Designing a minibinder for a kinase association domain

The starting design is a 67-residue minibinder that rests two helices and a leading loop against its target, a Chlamydomonadales protein containing a calcium/calmodulin-dependent protein kinase II association domain. All structures and outcomes here are computed, and none was measured in an experiment.

Target sequence: MAAQEVLELNQKLLSAIGAGDYATYEALCDPSLTCFEPEAVGHLVEGLDFHKYYFTMPSPAAAPATDVPKPHVLNTMASPHVRVIGDTCAVVSYIRLTQKLVGGAPVTVQAEETRVWEKKGDGRWVHVHMHRSLIKP

Starting design: GFYNMLNYTAEQKEELRKIFDKIMELFKQLREVDDDDSEEAKELREQIREYFQKSFELYEEFDEENQ

Folding the sequences together gives this model.
């Protein structure tokens, strides 16, 4: 089913983010991806370059630039909902749970995310839009 | 870090907002450059990288202040 396929792709996207795997992230996204991100309040983020900096910049203390050899950031979807529109559009809505170690202790951060996926003419679903809002702990 | 932004003071959030406003302005300029391999495009990308680095430094500073 399209809904199940999109849900699996959305989890693959979140896992790539947690692992610092930009190659997988880029492959799942349309090059013209648009986003509302909490750090860029008041701006529509266009393209992948903004996101690439988070994968490729050194992150000295808070988060690693890549997590592949030592994964300690886990992203999961709580209460996911998938709405398929006209066979070519899917809206995925969920609470994103990000679990990481801070000073050796587990911390969970929550965010609301809506992601839009589009089925291209070759049958691939690609990520085309996202809105993320942080939730107070 | 980014995950802690809701716990930041209004002043801390405003400093970060100024950095990201500049980053977004630089991206707007970069989108207007026709040749992605030009020296102008390379200079804009370096400036963007510098401002992202500033934001990471501010996240670290503010996390320490709020401990």
């Amino acid at each position: 089913m399209a809904a199940q396929e999109v849900l699996e792709l959305n989890q693959k996207l979140l896992s790539a983010i947690g692992a610092g795997d930009y190659a997988t992230y880029e492959a799942l996204c349309d090059p013209s991806l648009t986003c509302f991100e909490p750090e860029a309040v008041g701006h529509l983020v266009e393209g992948l370059d903004f996101h690439k900096y988070y994968f490729t910049m050194p992150s000295p203390a808070a988060a690693p630039a890549t997590d592949v050899p030592k994964p300690h950031v886990l992203n999961t979807m709580a209460s996911p909902h998938v709405r398929v529109i006209g066979d070519t559009c899917a809206v995925v809505s969920y609470i994103r749970l990000t679990q990481k170690l801070v000073g050796g202790a587990p911390v969970t951060v929550q965010a609301e995310e809506t992601r839009v996926w589009e089925k291209k003419g070759d049958g691939r679903w690609v990520h085309v839009h996202m809105h993320r809002s942080l939730i107070k702990p | 870090g980014f995950y802690n932004m809701l716990n930041y003071t209004a002043e801390q959030k405003e400093e970060l907002r100024k950095i990201f406003d500049k980053i977004m302005e630089l991206f707007k300029q970069l989108r207007e450059v026709d040749d992605d391999d030009s020296e102008e495009a390379k200079e804009l990308r370096e400036q963007i990288r510098e401002y992202f680095q500033k934001s990471f430094e501010l996240y670290e500073e503010f996390d320490e202040e709020n401990q």

The binder's first helix lies across target E39, H43 and F50, its second covers target Y53, Y54 and M57, and its loop reaches target L134. Edited positions always belong to the binder, and each mutant is compared with the working design, the best so far.

What follows from Y3F+F27M+L30M+F52L, given that Y3 touches target T98 and V109, L30 grazes target D49, and both phenylalanines meet target F50 and Y53? Predicted binding is weaker. No reliable pose emerges, though lost aromatic packing is a possible cause.

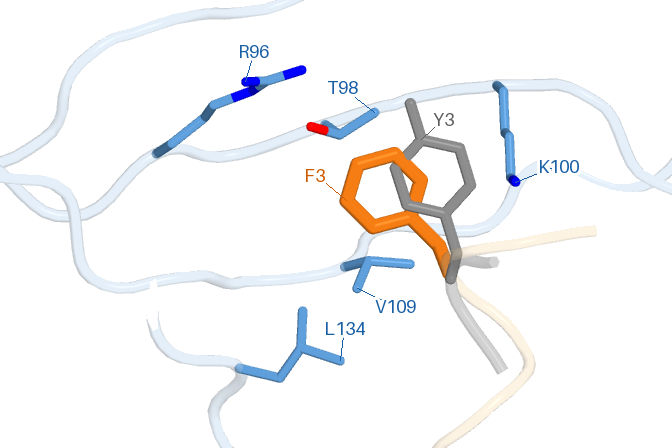
Y3F near target T98 and V109, with the old side chain gray, the new one orange and target residues blue. The close-ups each come from a single predicted structure, whose polar contacts are dashed; some don't hold up in repeat predictions, and the text doesn't count them.

How does L6A+F20M+L30E+R31K fare, where L6 lies against target L134 to K136, F20 meets target E39 and F50, and L30 and R31 skim target D49 and E46, respectively? The modelled interaction gets much weaker. The binder cannot be placed with confidence, so contacts offer no explanation.

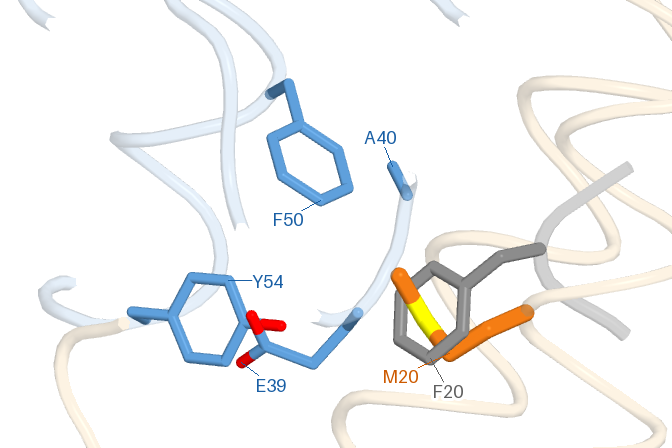
F20M beside target E39, A40, F50 and Y54.

What about I48R alone, which replaces a side chain resting on target Y53? It is expected to hurt greatly. The pose is uncertain, but trading a compact hydrophobic group for a long, charged one may be costly next to the binder's own R49.

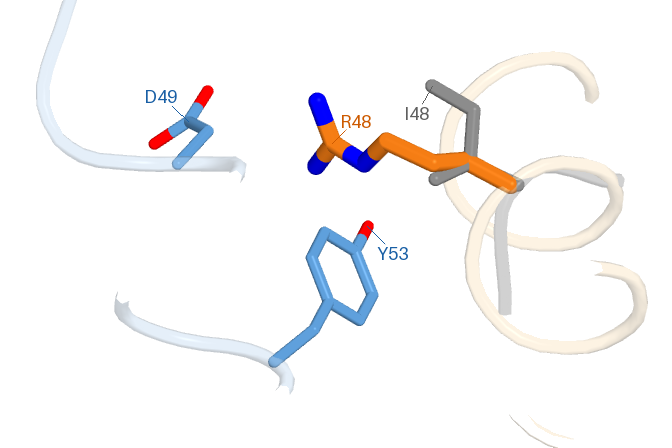
I48R, overlaid on the earlier design's pose, near target D49 and Y53.

What does F20M do by itself, removing the ring that touches target E39 and F50? It is predicted to strengthen binding, and this mutant becomes the working design. M20 keeps both partners and takes over target A40 from binder M24, while binder F2 leaves target R132 and L134. Flexible methionine probably fits this spot better than a rigid ring.

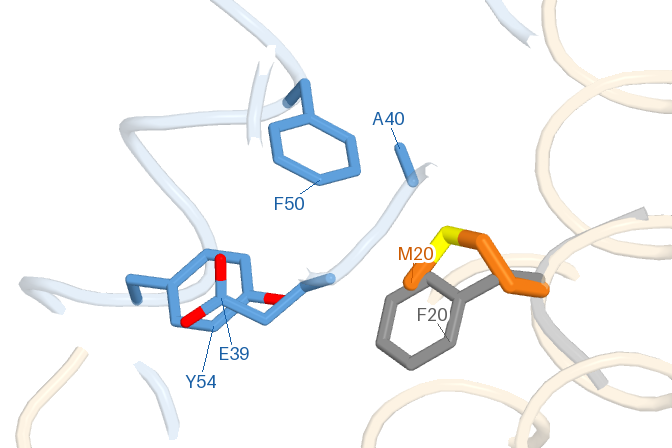
F20M among target E39, A40, F50 and Y54.

Where does F2Y+L6I+F27Y+F56I lead, when F2 grazes target V73 and K100, L6 meets target L134 to K136, F27 touches target D49, F50 and Y53, and F56 covers target Y54 and M57? It is computed to be very unfavorable. No dependable pose shows why, but even conservative swaps alter shape and polarity.

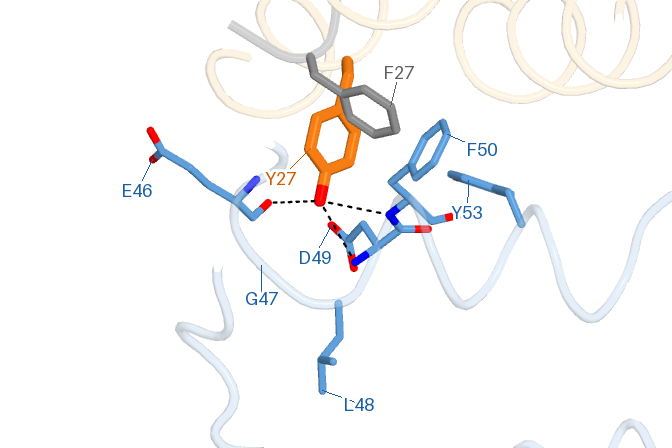
F27Y near target D49, F50 and Y53.

What is the effect of F2L+M20Q+F27M+R49Y, with F2 near target V73, M20 on target E39, A40 and F50, F27 on target D49, F50 and Y53, and R49 on target M57? Predicted binding is weaker. L2 reaches target E39 and Y49 keeps target M57, but Q20 loses target A40 and F50, and M27 loses target Y53. Thinner hydrophobic cover may outweigh the gains.

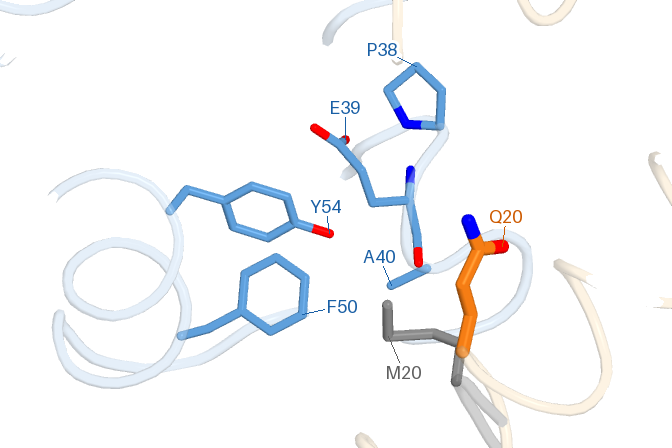
M20Q beside target E39, A40 and F50.

How does F2Y+F52I+E57D+Y59F compare, where F2 and Y59 make only glancing contact, E57 touches target P60, and F52 nestles among target F50, Y53, Y54 and M57? The set is expected to hurt badly. Losing the central F52 ring is a plausible cause, though there is no trustworthy pose to check.

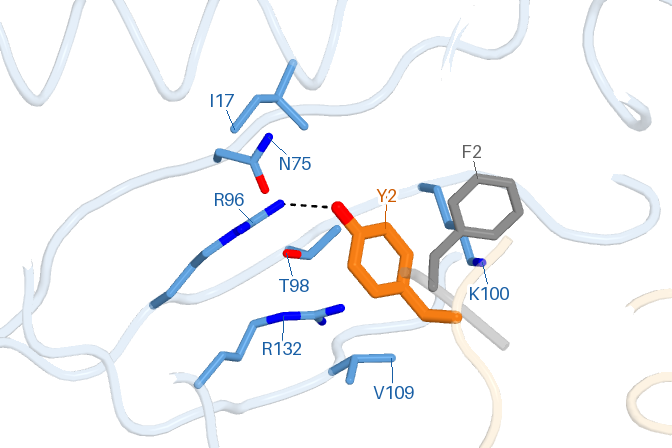
F2Y near target R96, T98 and K100.

What comes of L6V+F27H+F52L+E60T, with L6 on target L134 to K136, both phenylalanines on target F50 and Y53, and E60 on target P60? The modelled interaction gets far weaker. Placement is uncertain; polar histidine and smaller leucine may suit the target's aromatic patch poorly.

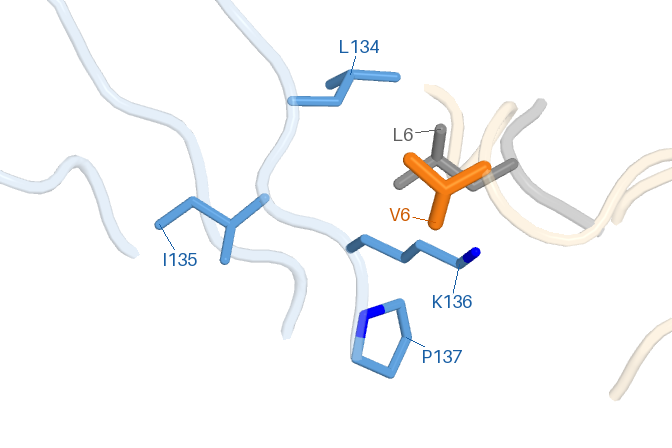
L6V alongside target L134, I135, K136 and P137.

Does Y59M matter, when the tyrosine just brushes target E39? It is predicted to weaken binding. M59 finds no lasting partner, although binder Y3 gains target L134. The contacts do not readily explain the loss.

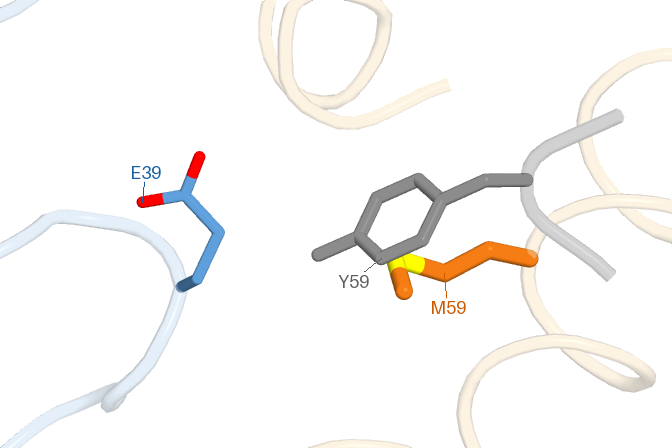
Y59M near target E39.

What happens with R49Y+F52M+E57Y+E60R, where R49 touches target M57, F52 sits in the aromatic patch, and both glutamates meet target P60? The combination is computed to be unfavorable. Y49 adds target Y53, M52 and R60 keep the old partners, and Y57 loses contact. Methionine may touch the same residues as F52 without matching its ring packing.

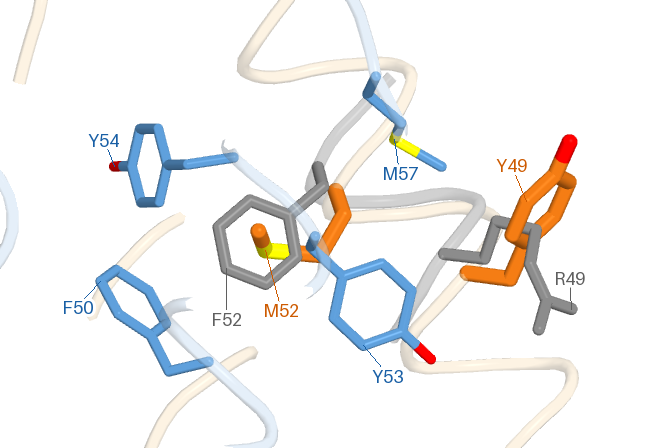
F52M and R49Y against target F50, Y53, Y54 and M57.

How does L6A+I48R+R49D+E57A fare, with L6 on target L134 to K136, I48 on target Y53, R49 on target M57 and E57 on target P60? Predicted binding is much stronger, and all four edits enter the working design. A6 keeps target L134 and A57 sits free. Binder R48 and D49 both hydrogen-bond to target Y53, and binder Y59 to target Y54. Since I48R alone is expected to hurt, the arginine probably depends on its new context, perhaps the neighboring negative charge.

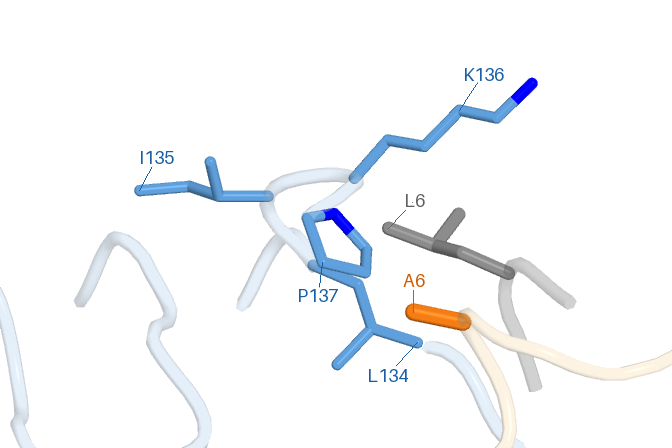
L6A alongside target L134, I135, K136 and P137.

What does G1S+M24F+R31K+E60D bring, when M24 lies on target H43, V45 and F50, and the other positions touch the target lightly at most? It is expected to help, and these edits are carried forward. S1 hydrogen-bonds to target E39, F24 adds target A40, K31 forms a salt bridge with target E46, and D60 has no stable partner. Fuller packing and the new polar links could each contribute.

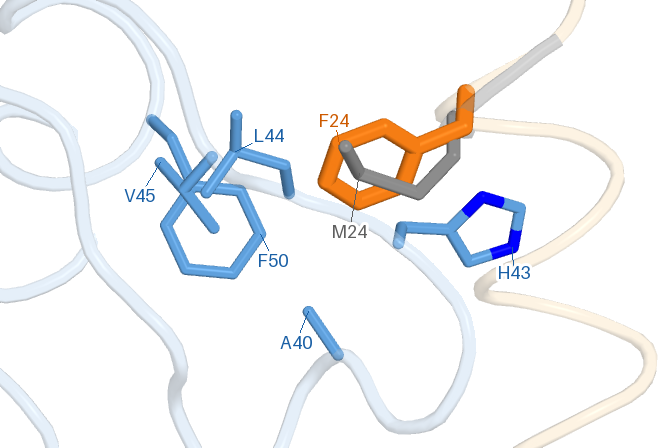
M24F among target A40, H43, V45 and F50.

What if D49R replaces the binder aspartate that hydrogen-bonds to target Y53? The modelled interaction gets much weaker. R49 rests on target M57 instead. This single edit suggests that the aspartate matters, through its hydrogen bond, its charge balance with binder R48, or both.

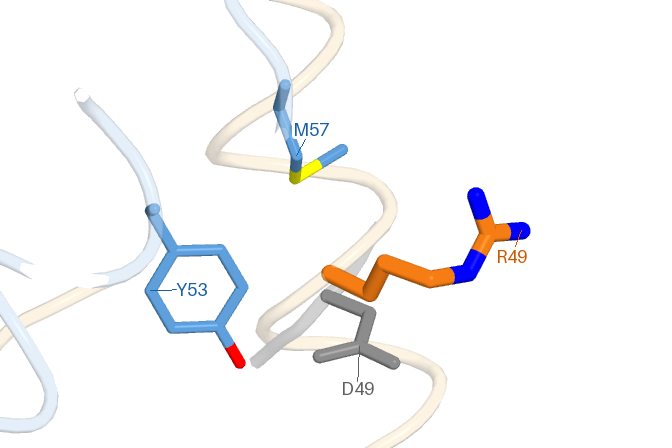
D49R near target Y53 and M57.

Where does A6T+M20Q+F56S+Y59S lead, with A6 on target L134 and K136, M20 on target E39, A40 and F50, and both rings on target Y54 and nearby residues? It is computed to be highly unfavorable. The binder shifts, T6 moves to target P137, Q20 retains only target E39, and the serines scarcely reach the target. They are probably too small and polar to replace the rings.

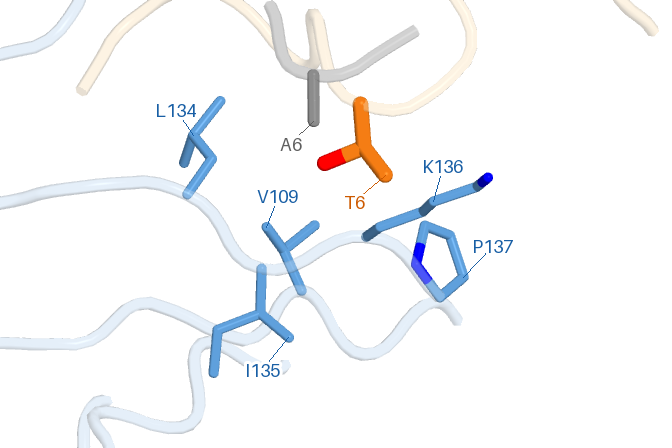
A6T near target L134, K136 and P137.

What about F2G+F24M+F27L+R48I, where F2 touches target V73, F24 and F27 flank target F50, and R48 hydrogen-bonds to target Y53? Predicted binding is far weaker. G2 keeps only a backbone hydrogen bond to target K100, M24 loses target A40, L27 disengages, and I48 touches target Y53 without a hydrogen bond. These losses may add up.

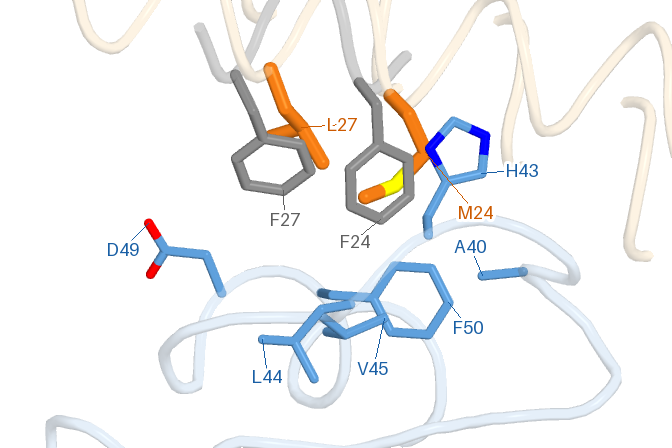
F24M and F27L near target A40, H43, D49 and F50.

How does F56L compare, replacing a ring that spans target Y53, Y54, M57 and P58? It is predicted to weaken binding sharply. L56 holds only target Y54 and M57, and binder Y59 switches its hydrogen bond from target Y54 to the backbone of target E39. The ring's breadth seems to matter beyond simple hydrophobicity.

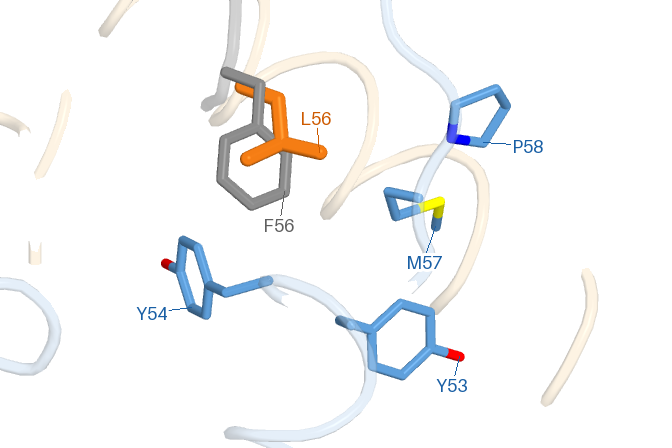
F56L against target Y53, Y54, M57 and P58.

What does E43A do at a position with no persistent target contact? Predicted binding is essentially unchanged, and the edit is not kept. Alanine finds no partner either, so the position probably lies outside the interface.

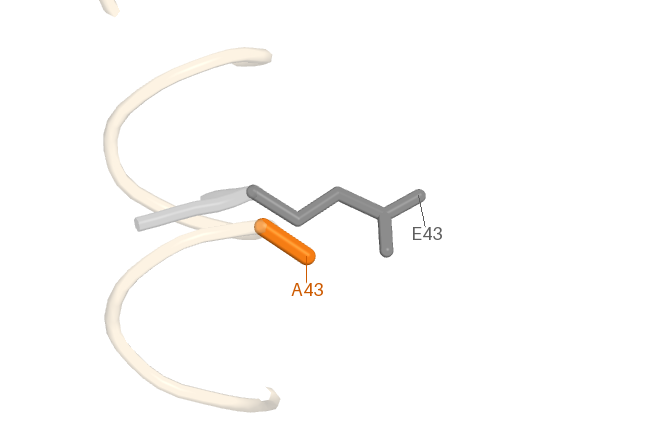
E43A, with no target residue close enough to draw.

What comes of M5F+F24Y+R48I+F52H, with M5 on target P38 and E39, F24 on target A40, H43, V45 and F50, R48 bonded to target Y53, and F52 on target F50 and Y53? The set is expected to hurt severely. No reliable pose results, but polar groups at binder positions 24 and 52 may be costly to bury.

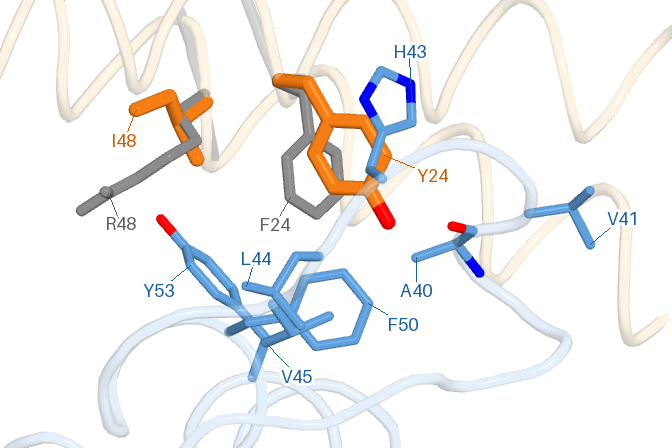
F24Y and R48I, overlaid on the earlier design's pose, near target H43, V45, F50 and Y53.

The best design overall carries G1S+L6A+F20M+M24F+R31K+I48R+R49D+E57A+E60D. Its interface is modelled with confidence, and its predicted binding is much stronger than the starting design's.

Final design: SFYNMANYTAEQKEELRKIMDKIFELFKQLKEVDDDDSEEAKELREQRDEYFQKSFALYDEFDEENQ

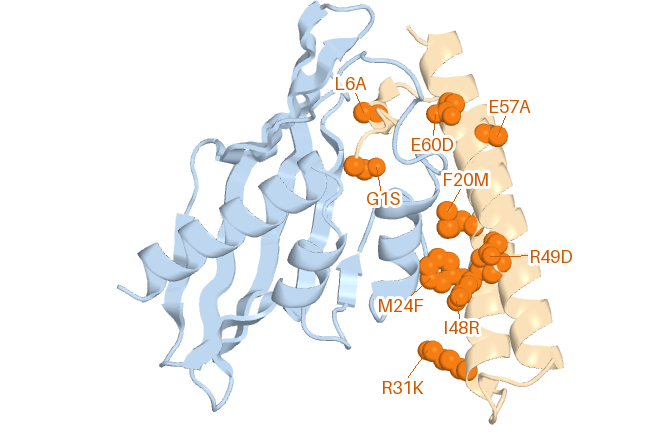
The final complex, with the target pale blue, the binder pale orange and side chains that differ from the start as orange spheres.

The predictions favor a binder that covers target F50, Y53 and Y54 with broad hydrophobic side chains. Single edits support flexible M20 and aromatic F56 and Y59 on the binder, while support for phenylalanine at 24, 27 and 52 comes only from combined edits. They also favor binder D49 alongside R48, both hydrogen-bonding to target Y53. Polar links from binder S1, D21 and K31 to target E39, H43 and E46, respectively, accompany this core, though none is tested alone. The predictions argue against arginine at both 48 and 49, against shrinking the interface rings and, less certainly, against polar replacements at 20, 24, 27 and 52.